# Reading the interface of a RayT minibinder

The starting design is a 68-residue, four-helix minibinder that lies against a mostly helical surface of its target, the REP element-mobilizing transposase RayT from the Terrabacteria group.

Target: MTYKRRKWYPGAKYHITCRGNRKNNIFLDKVDYKIYLSILREVKRAKPFKILTYCLMPNHVHLQLKTEVTAIWTIMHGINWRYSKYFNERHDTVGHLFQGRYASKLIENNYYNLTVSRYIHLNPVKDKLVISPTKYKWSSYAGYMGVQKNNLIDENEILSYFGGRREFYNRYVLFGKNCGSK

Starting binder: FDDDDDDDFLDVAAFLAYMAREEGESYLAALARRNPVVREFREKYDRLSPEKRARVRRIAEEFLREFR

Predicted starting complex, target first:
């Protein structure tokens, strides 16, 4: 078994996954989802970093983050501590909401940066929560399509690969339903 | 070059090939002139083996069938 070291440097990008303990849901209703998003906003205001893509699944979260001056572990601790405290107080639960620390994979090249964005947006389709990524309320996809203003994300990096053409990004994502989503 | 990283790249390259078919090669060339990442994708494609290029073309044809 190989050691996995967490690398960090300013500008590093990551695919982050946080899972509920014992596969439990970490979002039980709309309020839980909204509070998680407000915590992302709070941590982002306090510690500069960019959110490229996100998807909040009932029992786990996917984030695609670009760091600046704050280390990834500080960012993620800030998010998960606040949300766990909120969740336990609201739902009268105790103990660790999340299974261990978050999982992270450093995004080391630009084509992986693009494929991660599609993967995250297709997660609700893969898990059969919706037929189309445009129908999932708790992801950044509607912001990428310009259907909804989403001040939480920075979409420009990913869209620039398509000359700013949202339609090409949309086709790229939708095609992944059939092959590249795995 | 090769192997695991290439699978992600081949999918991206296929979509770029699809865009060139839809908008014309001059569109993709102009995009590469403005965007160093797109230029990087095109340069990496030019270094692919004939086998990998054929895979890219097959994937791009699937895009075309899907979005006609």
């Amino acid at each position: 078994m190989t050691y996995k070291r967490r690398k960090w440097y300013p500008g590093a990008k990551y695919h982050i996954t946080c899972r509920g303990n014992r596969k439990n849901n970490i979002f039980l209703d709309k309020v839980d989802y909204k509070i998680y998003l407000s915590i992302l906003r709070e941590v982002k205001r306090a510690k500069p970093f960019k959110i490229l893509t996100y998807c909040l699944m009932p029992n786990h979260v996917h984030l695609q983050l670009k760091t600046e001056v704050t280390a990834i572990w500080t960012i993620m601790h800030g998010i998960n501590w606040r949300y766990s405290k909120y969740f336990n107080e609201r739902h009268d639960t105790v103990g660790h909401l999340f299974q261990g620390r978050y999982a992270s994979k450093l995004i080391e090249n630009n084509y992986y940066n693009l494929t991660v964005s599609r993967y995250i947006h297709l997660n609700p389709v893969k898990d059969k929560l919706v037929i189309s990524p445009t129908k999932y309320k708790w992801s950044s996809y509607a912001g990428y399509m310009g259907v909804q203003k989403n001040n939480l994300i920075d979409e420009n990096e990913i869209l620039s690969y398509f000359g700013g053409r949202r339609e090409f990004y949309n086709r790229y994502v939708l095609f992944g339903k059939n092959c590249g989503s795995k | 070059f090769d192997d695991d990283d290439d699978d992600d790249f081949l999918d991206v390259a296929a979509f770029l090939a699809y865009m060139a078919r839809e908008e014309g090669e001059s569109y993709l060339a102009a995009l590469a002139r403005r965007n160093p990442v797109v230029r990087e994708f095109r340069e990496k494609y030019d270094r692919l083996s004939p086998e990998k290029r054929a895979r890219v073309r097959r994937i791009a044809e699937e895009f075309l069938r899907e979005f006609r």

Binder helix 1 runs from target Y111 to an aromatic patch formed by F162, F168 and Y172. Helix 2 sits beside target F162, helix 3 meets N110, Y111 and Y161, and helix 4 covers F175. Throughout, residues numbered above 100 belong to the target, and all mutations are in the binder.

Every structure and change in binding here is computed, with no measurement to confirm it. Each design is built on and compared with the reference, meaning the best design so far.

## 1. F63Y and E66L

Briefly, what do F63Y and E66L do to binding?

Result: They are predicted to improve it, and this design becomes the reference. On helix 4, Y63 still rests against target F175, and its added hydroxyl hydrogen-bonds to R118. L66 gives up a hydrogen bond to N178 but offers F175 a nonpolar neighbour. Either change could account for the gain.

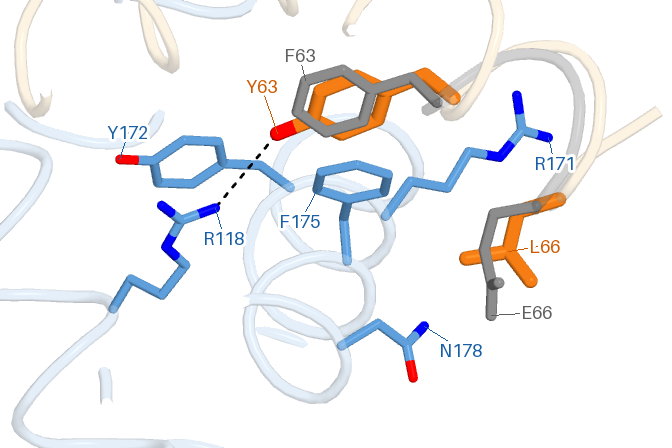
F63Y and E66L, with old side chains gray, new ones orange, and target residues including R118, F175 and N178 blue. The close-ups each come from a single predicted structure, whose polar contacts are dashed; the text goes by what most predictions agree on, which may be fewer bonds.

## 2. F15D and Y18Q

Is the F15D and Y18Q variant worth pursuing for binding?

Result: No, it is predicted to bind far worse. In the reference, F15 on helix 1 nestles among target F162, F168, R171 and Y172, while Y18 touches F168 and hydrogen-bonds to R171. The mutant cannot be placed reliably on the target. Losing both rings and bringing a charge to an aromatic patch is the likely cause.

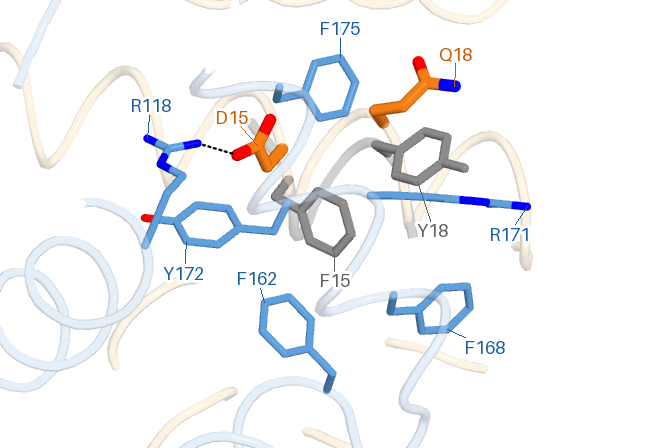
F15D and Y18Q with target F162, F168, R171 and Y172.

## 3. D5V and L31Q

True or false: compared with the reference, D5V and L31Q change binding very little?

Result: False; predicted binding deteriorates sharply. L31 on helix 2 lies against target F162 and G163, whereas Q31 only grazes Y161. In the opening loop, V5 loses the aspartate's contact with Y111. The binder shifts, and helix 1 gives up some packing. Polar glutamine may suit the F162 surface poorly, though D5V could share the blame.

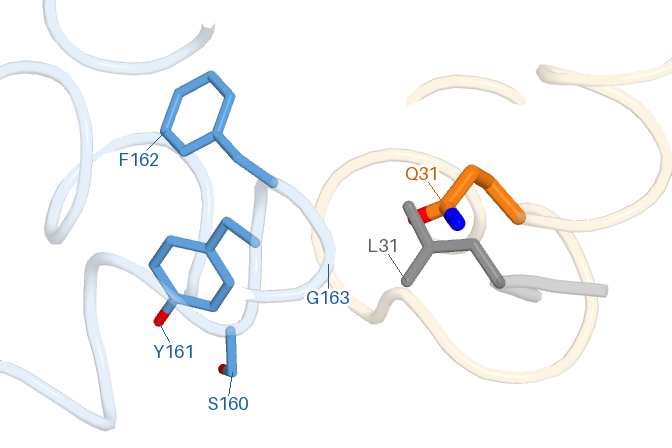
L31Q with target S160, Y161, F162 and G163.

## 4. Y63A and L66R

In what direction, if any, would Y63A and L66R move binding?

Result: Far downward, by prediction. A63 still touches target F175 but cannot hydrogen-bond to R118, and R66 leaves F175 to bond with the backbone of N178. Binder F15 and Y18 also lose contact with F168. Thinner cover over F175 may unsettle the wider interface.

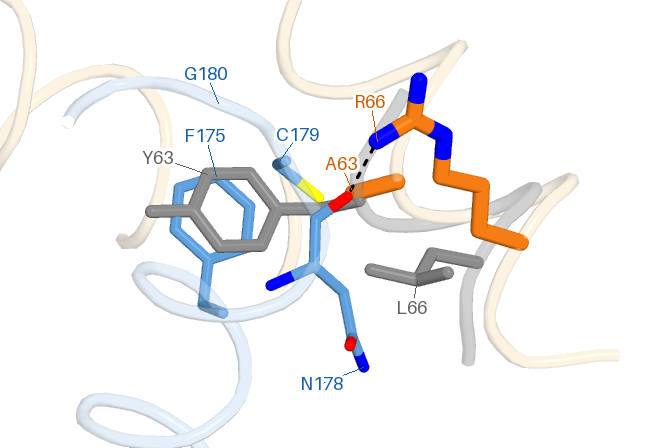
Y63A and L66R near target F175 and N178, with the old binder overlaid on the new pose.

## 5. F15Y and F41M

Would F15Y and F41M help or hurt the interaction?

Result: They are expected to hurt. Y15 keeps its neighbours and adds a hydrogen bond to the backbone of target F168, while M41 on helix 3 still meets N110 and Y111. Elsewhere, binder D11 and K44 gain hydrogen bonds as E40 and Y63 lose theirs. These trades leave no clear cause.

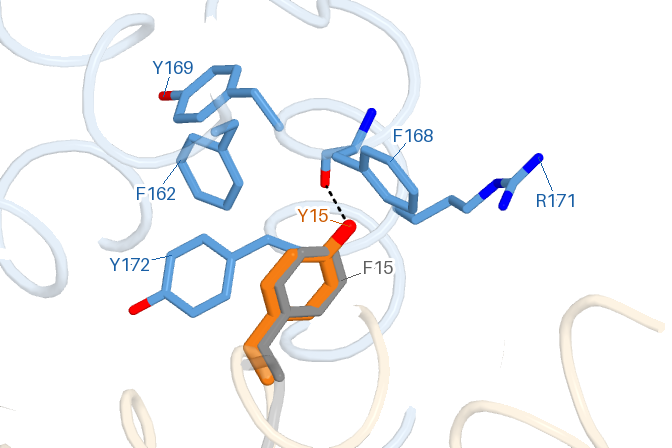
F15Y with target F162, F168, R171 and Y172.

## 6. V38I and F67W

In short, how do V38I and F67W affect binding?

Result: They impair it in the prediction. I38 on helix 3 retains target Y161. On helix 4, W67 keeps R171 and L174 but loses the phenylalanine's contact with F175, suggesting that the larger ring fits this spot less well.

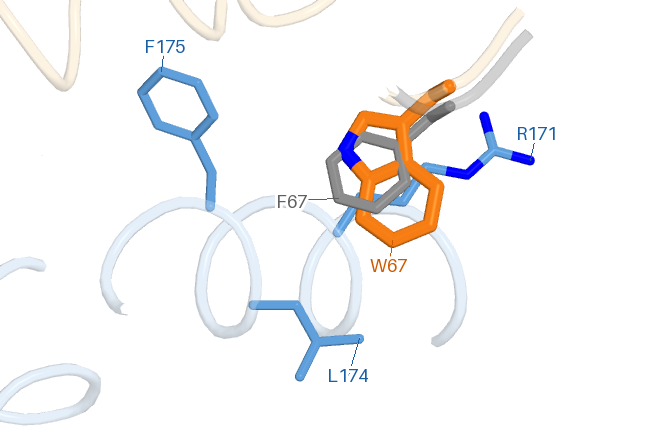
F67W with target R171, L174 and F175.

## 7. Y27F and F41Y

Is the Y27F and F41Y variant worth pursuing?

Result: Not for binding, which is predicted to stay about the same. Lacking a hydroxyl, F27 on helix 2 loses the bond to the backbone of target F162 but still touches F168. Y41 lets go of N110 and Y111. New contacts from binder D8 and D11 around T115 may compensate.

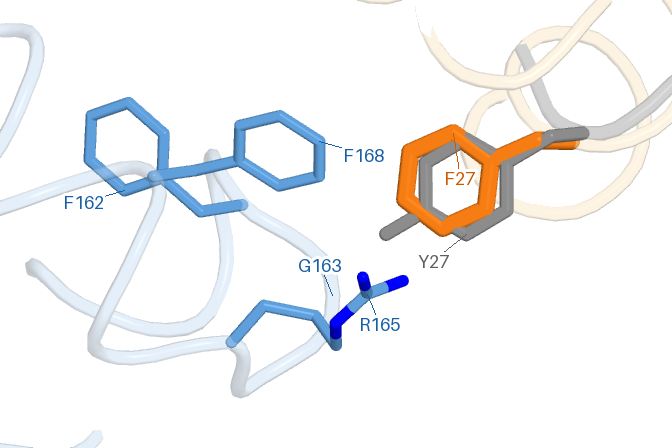
Y27F with target F162, G163, R165 and F168.

## 8. R34F and V38T

True or false: R34F and V38T leave binding close to that of the reference?

Result: False; computed binding is much weaker. Position 34 on helix 2 makes no lasting target contact before or after. V38 rests on target Y161, but T38 does not, and nearby binder F41 and K44 lose packing too. Threonine replaces a valine methyl with a hydroxyl, plausibly a poor trade against this ring, although R34F may act indirectly.

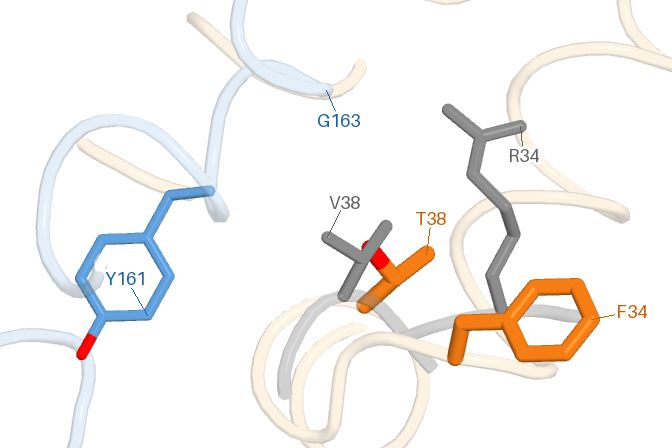
V38T and R34F with target Y161 and G163.

## 9. D3V and L31I

Which way, if any, would D3V and L31I move binding?

Result: Neither way; predicted binding roughly stays put. Loop position 3 has no steady partner in either form. I31 keeps target G163 while losing F162, so that contact appears dispensable, at least with a nonpolar replacement.

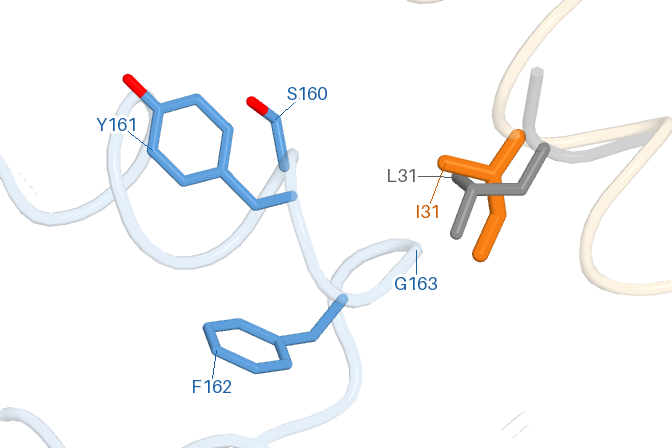
L31I with target S160, Y161, F162 and G163.

## 10. F1V and E62M

Would F1V and E62M help or hurt the interaction?

Result: Neither, really, as modelled. Neither F1 nor V1 settles on the target, and M62 on helix 4 leans on target F175 just as glutamate does. That contact seems not to depend on charge.

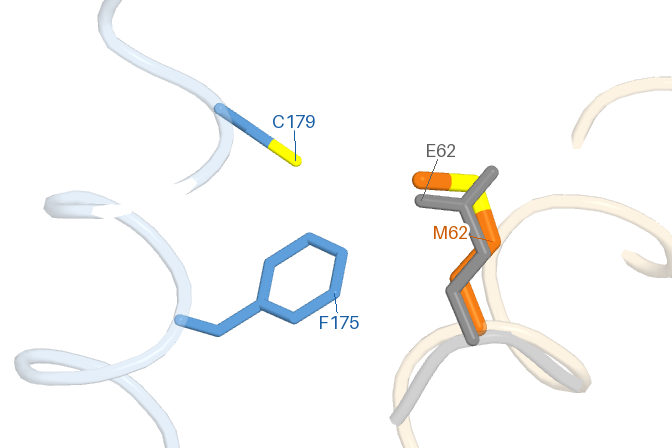
E62M with target F175 and C179.

## 11. E23V and F67L

Briefly, what becomes of binding with E23V and F67L?

Result: It is predicted to weaken. V23 on helix 1 still touches target F168 but cannot form the glutamate's salt bridge to R165. The smaller L67 reaches only R171, giving up L174 and F175. Either loss could matter.

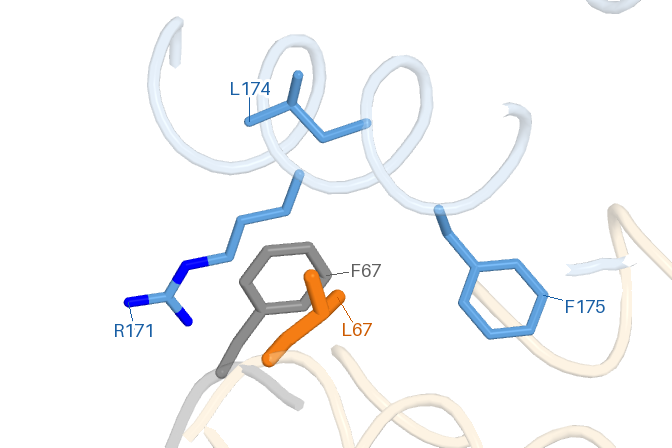
F67L with target R171, L174 and F175.

## 12. F15M and Y27W

Is the F15M and Y27W variant worth pursuing for binding?

Result: Yes, it is predicted to bind better and becomes the reference. M15 keeps target F162, F168 and Y172 but drops R171. W27 stays on F168 without the bond to the F162 backbone, and binder Y63 loses its bond to R118. These losses do not explain the gain; perhaps flexible methionine or broad tryptophan fits the aromatic patch more closely.

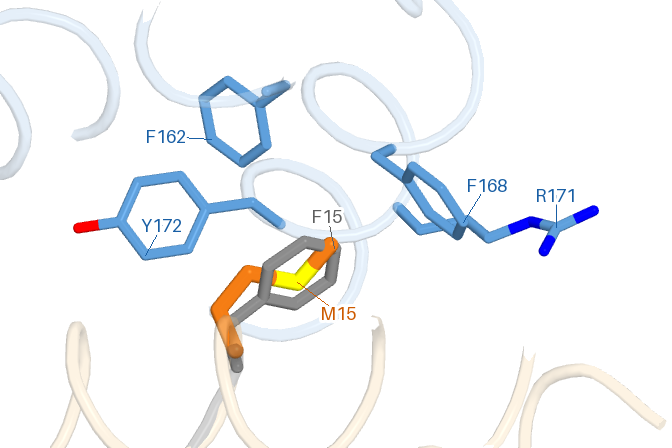
F15M with target F162, F168, R171 and Y172.

## 13. D5E and D11E

True or false: compared with the reference, D5E and D11E change binding very little?

Result: True, according to the prediction. Where D5 only brushes target Y111, the longer E5 lies against it and hydrogen-bonds to both N109 and Y111. E11 on helix 1 preserves the R118 salt bridge and reaches C179. The cost of ordering longer side chains may offset the added contacts.

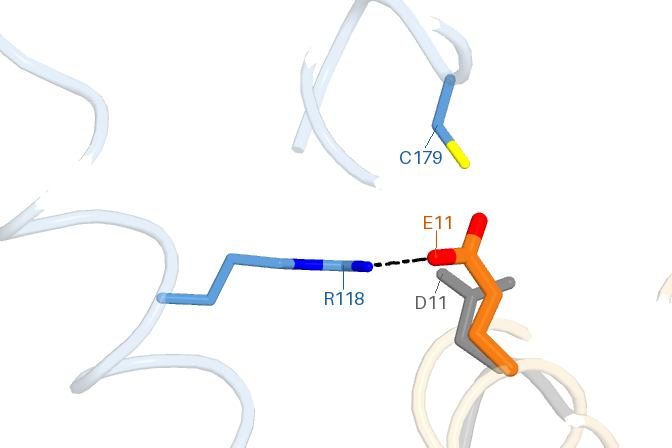
D11E with target R118 and C179.

## 14. D11E and R42L

In what direction, if any, would D11E and R42L move binding?

Result: No real direction; computed binding holds about level. E11 again pairs with target R118, suggesting that either acid serves. Position 42 on helix 3 has no stable target contact as arginine or leucine.

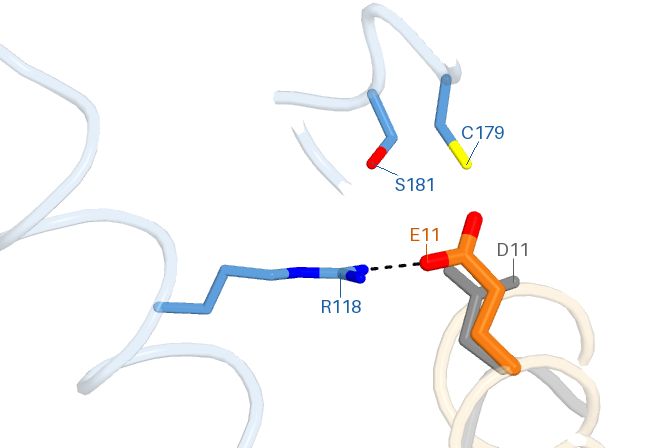
D11E with target R118, C179 and S181.

## 15. F1W and K44I

Would F1W and K44I help or hurt the interaction?

Result: Neither to any clear degree, by prediction. Unlike F1, W1 settles against target Y112, T115, V116 and Y119, while I44 on helix 3 loses the lysine's contact with Y111. The effects may cancel, or both may be small.

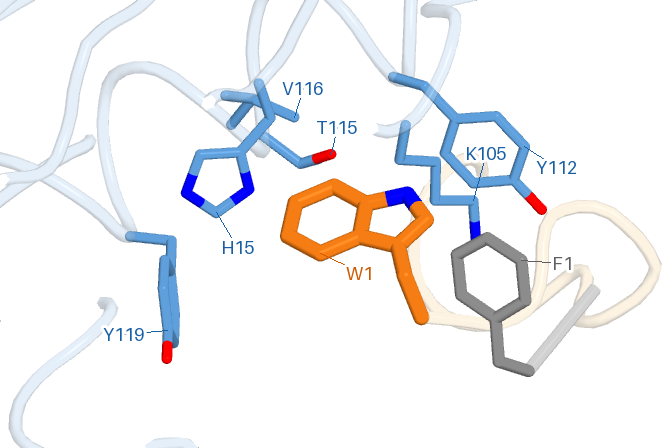
F1W near target Y112, T115, V116 and Y119, with the old binder overlaid on the new pose.

## What RayT wants from a binder

The best design overall is design 12, carrying F15M, Y27W, F63Y and E66L. It is predicted to bind far better than the start, with a confidently modelled interface.

Final binder: FDDDDDDDFLDVAAMLAYMAREEGESWLAALARRNPVVREFREKYDRLSPEKRARVRRIAEEYLRLFR

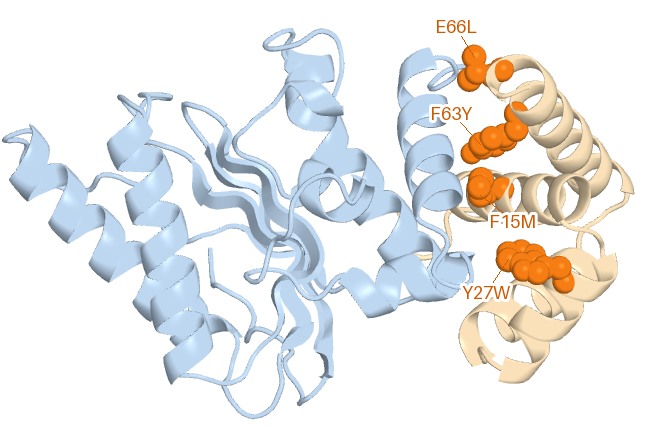
The final complex, with the target pale blue, the binder pale orange and side chains that differ from the start as orange spheres.

The predictions favor nonpolar cover over the target's aromatic residues. Binder M15, Y18, M19 and W27 gather on the patch around F162 and F168, while Y63, L66 and F67 surround F175. Leucine or isoleucine serves at binder position 31, V38 meets target Y161, and F9, V12 and F41 lie against Y111. The favored designs also keep acids at positions 11 and 23, facing target R118 and R165.

Because the mutations come in pairs, individual preferences remain inferences. With that caution, the predictions argue against polar replacements at binder positions 15, 31 and 38, removing the rings at 18 and 63, arginine at 66, and exchanging F67 for tryptophan or leucine. They appear to favor well-fitted packing over simply adding hydrogen bonds.